Designing a minibinder for ribosomal protein cS23

The target is small ribosomal subunit protein cS23.

Target sequence: MQKFVWKVVCLENKIAICLDQQLADKTSPVTEYFFWPQSDAWDELNKLLESKPWITLSNRIFVLNILTDLINYWDEKKSFDQSDWPLLKEKFPDVVFIYIK

Starting binder sequence: SKEEKREIIRRVIRRILREMSPEMVRLRAELLYRQLRNADEEDEPEVAAAVVVSILVDYGEEEFIKEIDEDELPEVAELLIEAFEERLEELQ

Predicted complex (target, then binder):
Amino acid sequence: MQKFVWKVVCLENKIAICLDQQLADKTSPVTEYFFWPQSDAWDELNKLLESKPWITLSNRIFVLNILTDLINYWDEKKSFDQSDWPLLKEKFPDVVFIYIK
Amino acid sequence: SKEEKREIIRRVIRRILREMSPEMVRLRAELLYRQLRNADEEDEPEVAAAVVVSILVDYGEEEFIKEIDEDELPEVAELLIEAFEERLEELQ
């Protein structure tokens, strides 16, 4: 069973997004980091994930739907504010948010 | 002091890279170098910073991330690249 986790590094005016694969107690990077809004991260990640034959269609759709929700949230709020943690945890339970002070 | 903080950051990164398996070091370095090669020069510090903070979280050092200021990102990039180069040389 494949388990994928989005990591979101919250920077001042953008976010850096990558996908990892969880293997027991460790993670292995699947993708490099893509920056939103400076690039079309959704299209680039879709193409990258499609090119990886070991990722099933169903898993690709699942992780990309989460990415869409992340991007839409950021576009509306312009942040993933840590003070909104209860809402973020409910909306994105499987996303790891990383903040730089 | 600034020099003390730089040495602390270097030491944490070095320790983590030594905890990684050689295969994981090579994988993460390959991804980092590829992304840096493709990035514009002004984006390189942000790429390296994202990789460092991700590695810190994976290795249980998330509280240390609070010690890194945004204006330190260029220095973090230097330290990360330096540490990967050093570790890869050790693995030859």

All structures and binding effects here are computed rather than measured, and may be mistaken.

Binder Leu73, in helix 5, only grazes target Ile100. Gain, loss or no change from L73F?

Result: a large predicted gain. Phe73 rests against Ile100, probably because its larger ring reaches a hydrophobic surface that leucine hardly covers. Elsewhere, binder Arg28 gains a hydrogen bond to the backbone of target Thr27, while helix 3 loses some packing. L73F is carried forward.

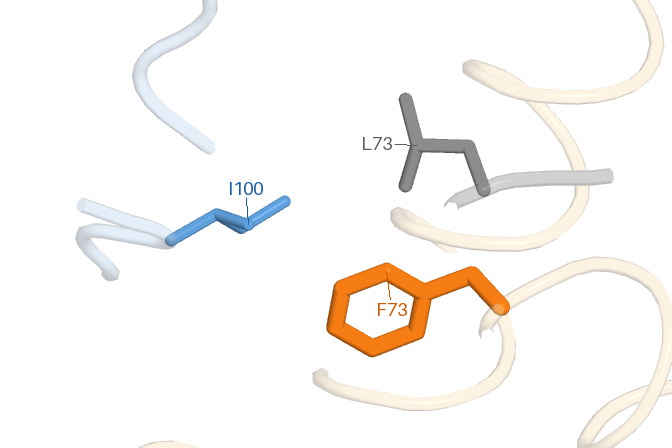
L73F beside target Ile100, with the old side chain gray, the new one orange and the target blue. Here and below, any dashes link polar atoms that lie close in one sampled model; the text counts only contacts that most of the models share.

Binder Phe73 now lies on target Ile100. How does predicted affinity change with F73K?

Result: it falls sharply. The variant cannot be placed reliably on the target, though a charged side chain plausibly suits this nonpolar spot poorly. Phe73 stays.

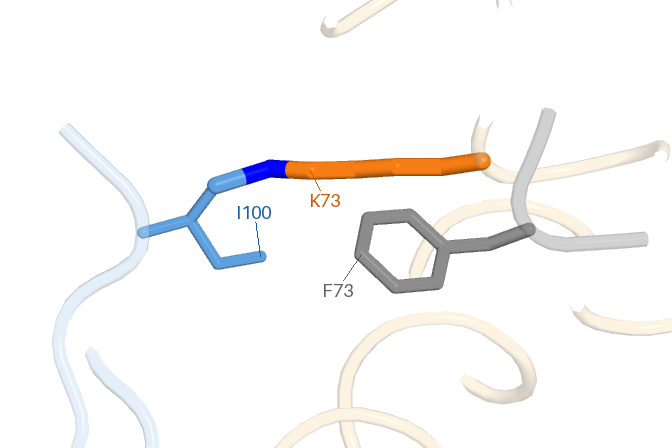
F73K beside target Ile100.

In binder helix 2, Met24 touches target Ser28 and Leu31 touches target Pro29. Do M24L and L31R together make a better or a worse binder?

Result: neither; predicted binding stays comparable. Leu24 still meets Ser28. Arg31 forms a salt bridge with target Asp20, hydrogen bonds to the backbone of target Thr31 and lies against target Pro29, Glu32 and Tyr33. Costs may offset these additions, since target Lys7 loses its hydrogen bond with binder Ser54 and sits near the like charge of binder Arg28. Neither mutation is kept.

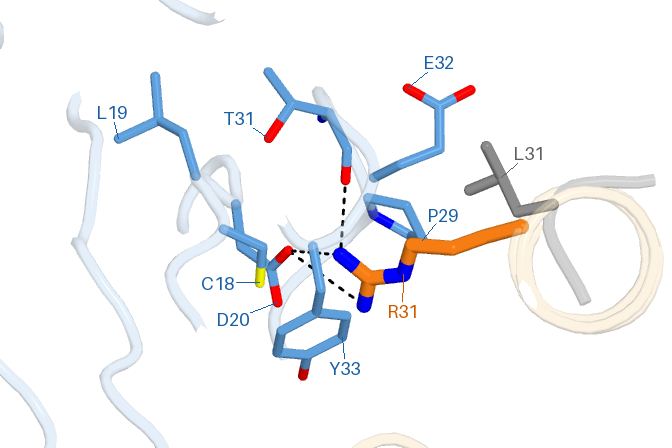
L31R among target residues including Asp20, Pro29, Thr31, Glu32 and Tyr33.

Binder Ala49, in helix 3, just brushes target Ile100. Should the A49W variant bind worse than the best design so far?

Result: yes, it is predicted to bind far worse. No dependable bound arrangement emerges, so it is only an inference that tryptophan is too bulky here. Ala49 stays.

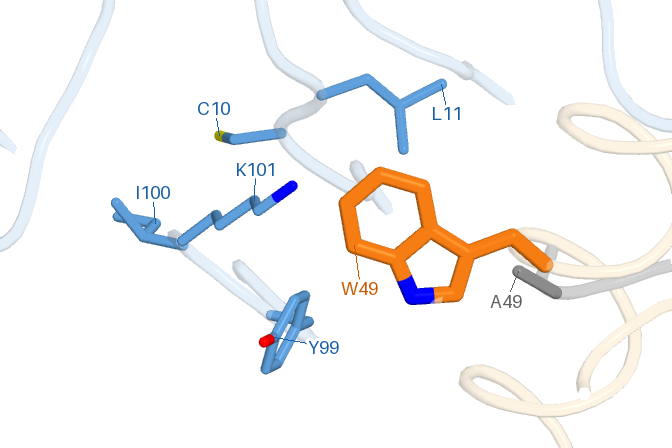
A49W near target Leu11, Tyr99, Ile100 and Lys101.

Binder Met24 sits against target Ser28. Does M24L alone improve or worsen binding?

Result: it worsens predicted binding. Leu24 only skims target Thr27, Ser28 and Pro29, perhaps because it lacks methionine's flexible reach. Arg31 may have compensated in the earlier pair. Met24 stays.

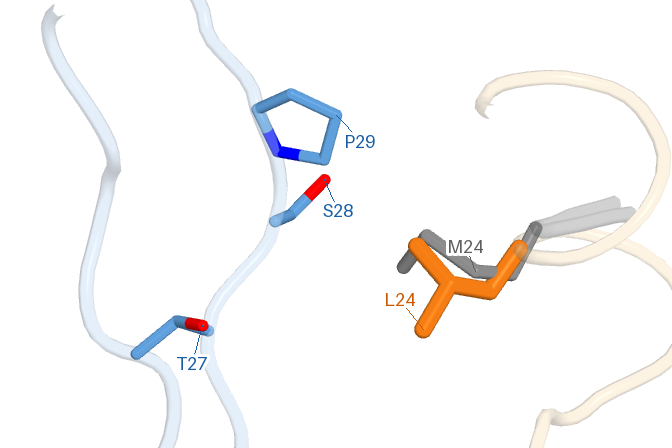
M24L beside target Thr27, Ser28 and Pro29.

Binder Arg34, in helix 2, forms a salt bridge with target Glu32. Is the binder improved by R34Y?

Result: it appears not; predicted binding worsens. Tyr34 touches Glu32 but cannot pair with its charge, which likely explains the loss. Arg34 stays.

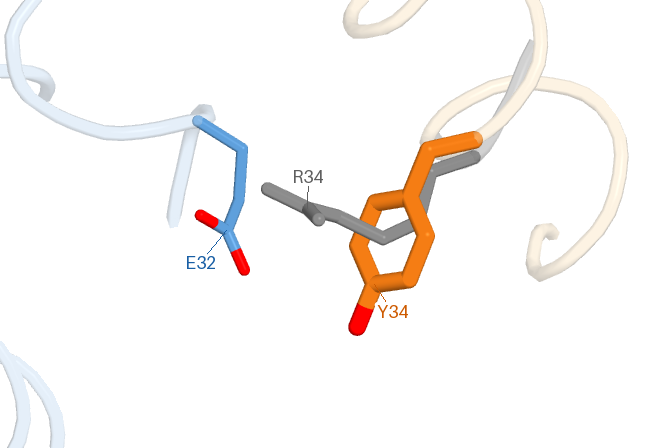
R34Y beside target Glu32.

Binder Gln35, in helix 2, lies against target Glu32 and Tyr33 and hydrogen bonds to the latter's backbone. Gain, loss or no change from Q35F?

Result: a large predicted loss. The modelled complex is too uncertain to read contacts from, but phenylalanine cannot supply that hydrogen bond, and its ring may fit badly. Gln35 stays.

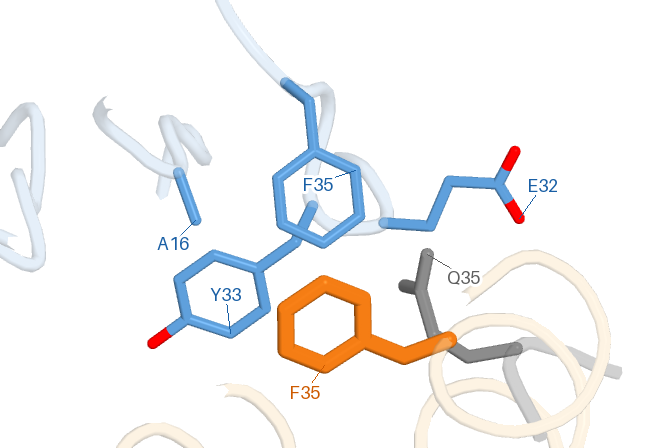
Binder mutation Q35F near target Ala16, Glu32, Tyr33 and Phe35.

Binder Ala49 makes only glancing contact with target Ile100. What happens to predicted affinity with A49Q?

Result: it falls. Gln49 reaches target Leu11, but binder Val53 trades target Val9 and Ile98 for Tyr99, and binder Arg28 loses its backbone hydrogen bond. Taken with A49W, this suggests that larger side chains here disturb how helix 3 sits. Ala49 stays.

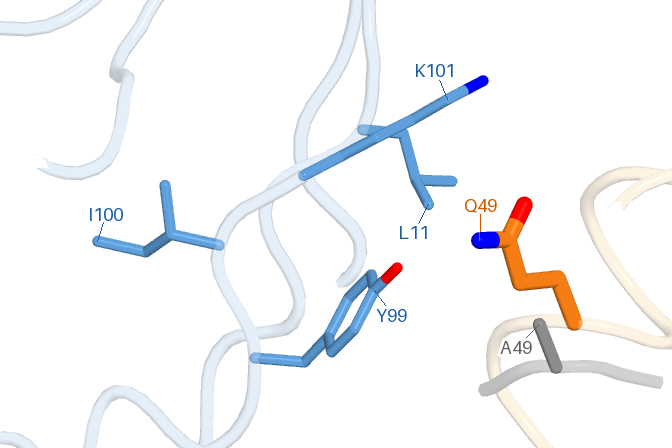
A49Q near target Leu11, Tyr99, Ile100 and Lys101.

Binder Arg28, in helix 2, hydrogen bonds to the backbone of target Thr27 and touches target Pro29, while binder Val57, in helix 3, rests on target Ile98. Would you expect a better or a worse binder from R28Y with V57L?

Result: a far worse binder, by prediction. Tyr28 still meets Pro29 and Leu57 still meets Ile98, but the hydrogen bond is gone. That is a plausible cause, although the two mutations are not separated. Both are dropped.

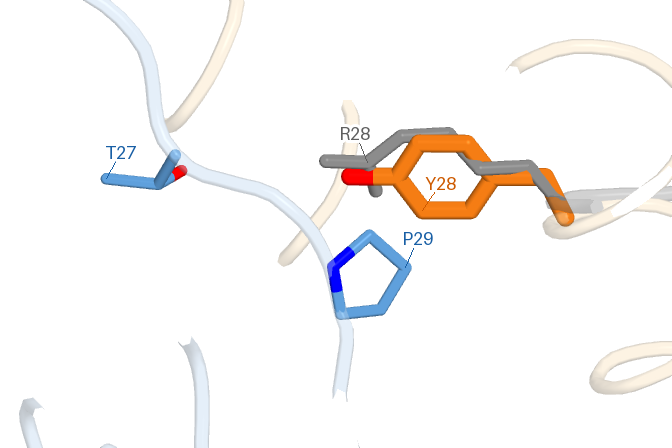
R28Y beside target Thr27 and Pro29.

Binder Gln35 touches target Glu32 and Tyr33 and hydrogen bonds to the Tyr33 backbone. Should the Q35M variant bind worse than the best design so far?

Result: yes, it is expected to bind far worse. Met35 keeps contact with Tyr33 but makes no hydrogen bond, and binder Arg28 loses its bond too. Since methionine is close to glutamine in size, the polar amide seems to matter. Gln35 stays.

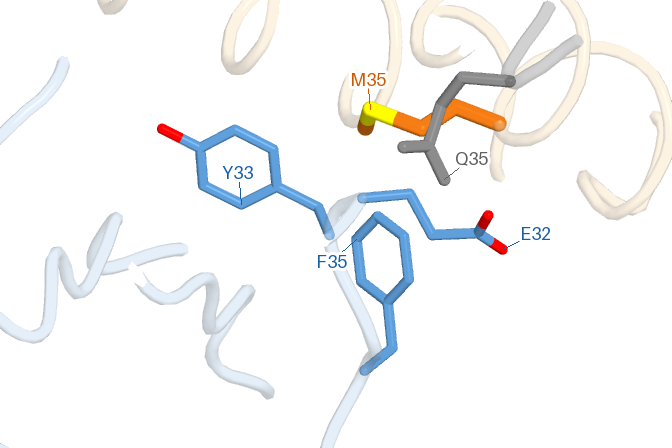
Q35M near target Glu32, Tyr33 and Phe35.

Binder Val57 leans on target Ile98. Can you tell whether V57A improves or worsens binding?

Result: it worsens computed binding. Ala57 still touches Ile98, but presumably buries less hydrophobic surface. The mutation is not kept.

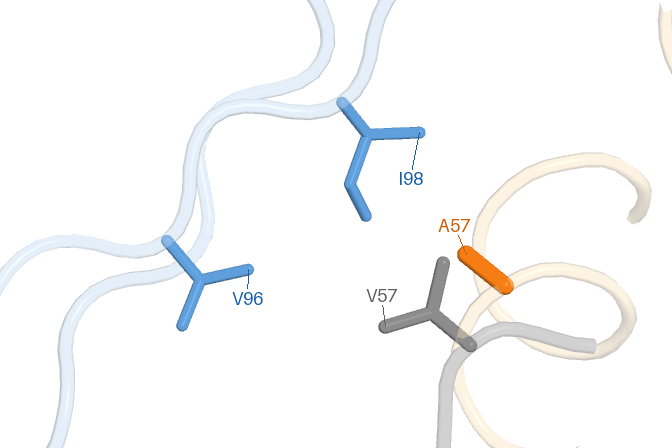
V57A beside target Val96 and Ile98.

Binder Val57 contacts target Ile98, whereas binder Ile68, in a loop, has no consistent partner on the target. Is the binder improved by V57Y with I68L?

Result: it appears so; predicted binding improves. Tyr57 spans target Val96 and Ile98, and Leu68 just brushes target Lys101. Wider coverage of the hydrophobic strand is a reasonable explanation, but neither mutation can be credited alone. Both are carried forward.

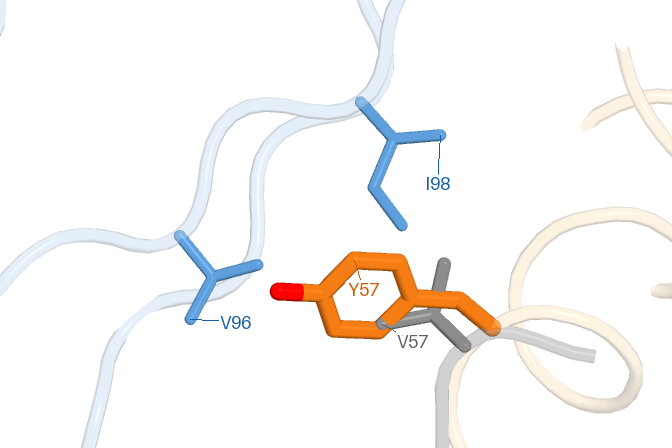
V57Y beside target Val96 and Ile98.

Binder Arg28 bonds to the backbone of target Thr27 and touches target Pro29, and binder Asp43, in helix 3, hydrogen bonds to target Gln38. Gain, loss or no change from R28H with D43E?

Result: a predicted loss. Glu43 keeps the bond to Gln38, but His28 retains only the Pro29 contact. Binder Asp69 also loses its salt bridge with target Lys101. Either missing interaction could contribute, and both mutations are dropped.

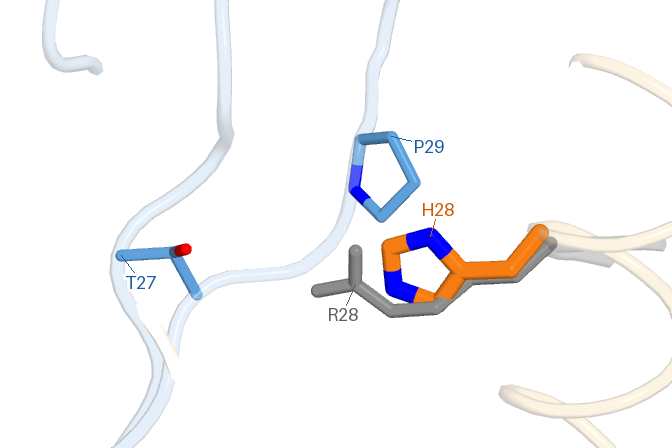
R28H beside target Thr27 and Pro29.

Binder Leu31 lies against target Pro29. How does predicted affinity respond to L31R alone?

Result: it holds steady. Arg31 keeps the Pro29 contact and again engages target Asp20 and the Thr31 backbone. Again, target Lys7 loses its bond to binder Ser54 and lies near binder Arg28, so gains and costs may cancel. Leu31 stays.

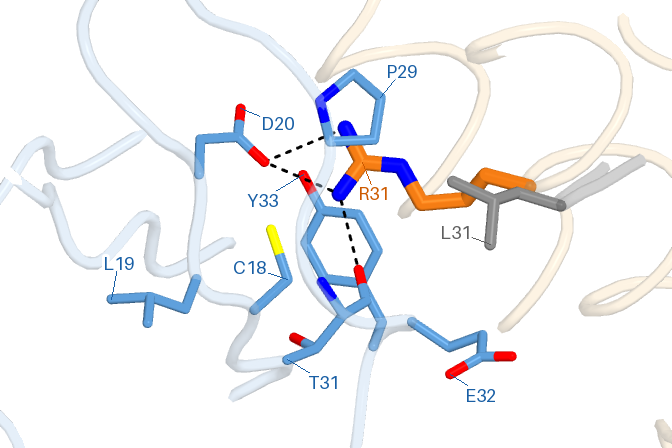
L31R among target residues including Asp20, Pro29 and Thr31.

Binder Arg28 engages target Pro29 and the Thr27 backbone, while binder Leu68 skims target Lys101. Do R28Q and L68A give a better or a worse binder?

Result: a much worse predicted binder. Gln28 touches Pro29 without the hydrogen bond, and Ala68 only grazes target Ile100. Binder Asp43 also loses its bond to target Gln38. Every replacement of Arg28 has lost the Thr27 bond and fared worse, though always alongside another mutation. Neither change is kept.

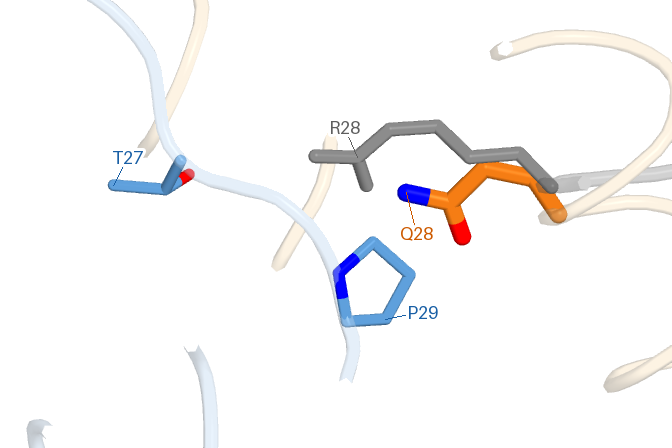
R28Q beside target Thr27 and Pro29.

Binder Gln35 touches target Glu32 and Tyr33, bonding to the latter's backbone, and binder Glu46, in helix 3, forms a salt bridge with target Lys14. Should the variant with Q35E and E46N bind worse than the best design so far?

Result: yes, far worse in the prediction. Glu35 keeps the backbone bond but puts a negative charge beside Glu32. Asn46 touches target Leu11, Lys14 and Phe35 but forms no salt bridge. Both changes in charge may hurt, in unknown shares, and both are dropped.

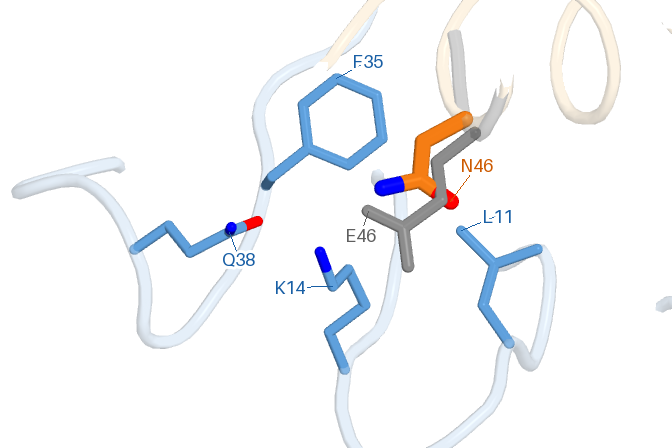
E46N near target Leu11, Lys14, Phe35 and Gln38.

Binder Ala50, in helix 3, rests on target Tyr33. Does A50V improve or worsen binding?

Result: it improves predicted binding. Val50 contacts target Val9, Leu11, Ala16, Tyr33 and Phe35, apparently filling a hydrophobic hollow that alanine leaves partly empty. A50V is carried forward.

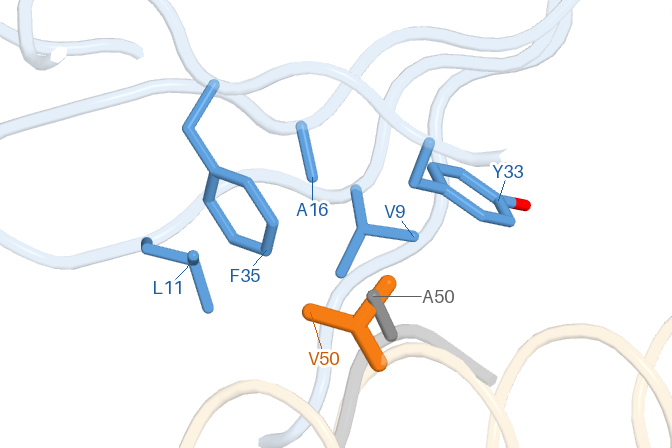
A50V among target Val9, Leu11, Ala16, Tyr33 and Phe35.

The best design overall carries A50V, V57Y, I68L and L73F, and is predicted to bind far better than the starting binder.

Final binder sequence: SKEEKREIIRRVIRRILREMSPEMVRLRAELLYRQLRNADEEDEPEVAAVVVVSILYDYGEEEFIKELDEDEFPEVAELLIEAFEERLEELQ

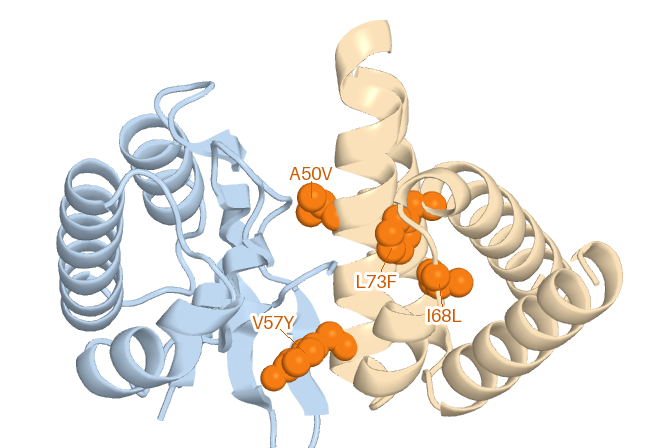
The final complex, with the target pale blue, the binder pale orange and the side chains that differ from the start as orange spheres.

What, then, does this target want from a binder? The predictions favor fuller coverage of its hydrophobic surface. That means a compact, branched side chain at binder position 50, in the hollow around target Val9 and Tyr33, and an aromatic ring at 73, against target Ile100. They also favor tyrosine at 57, across target Val96 and Ile98, at least when paired with leucine at 68.

Around that surface, they favor keeping the binder's polar contacts: Gln35 with the backbone of target Tyr33, and Arg34 with target Glu32. On weaker evidence from paired mutations, they also favor Arg28 with the backbone of target Thr27, and Glu46 with target Lys14. Methionine is preferred at binder position 24, while 31 accepts leucine or arginine. They disfavor enlarging binder Ala49, shrinking position 57, placing lysine at 73 and giving up the amide at 35. New polar contacts are not expected to help much when they displace existing ones.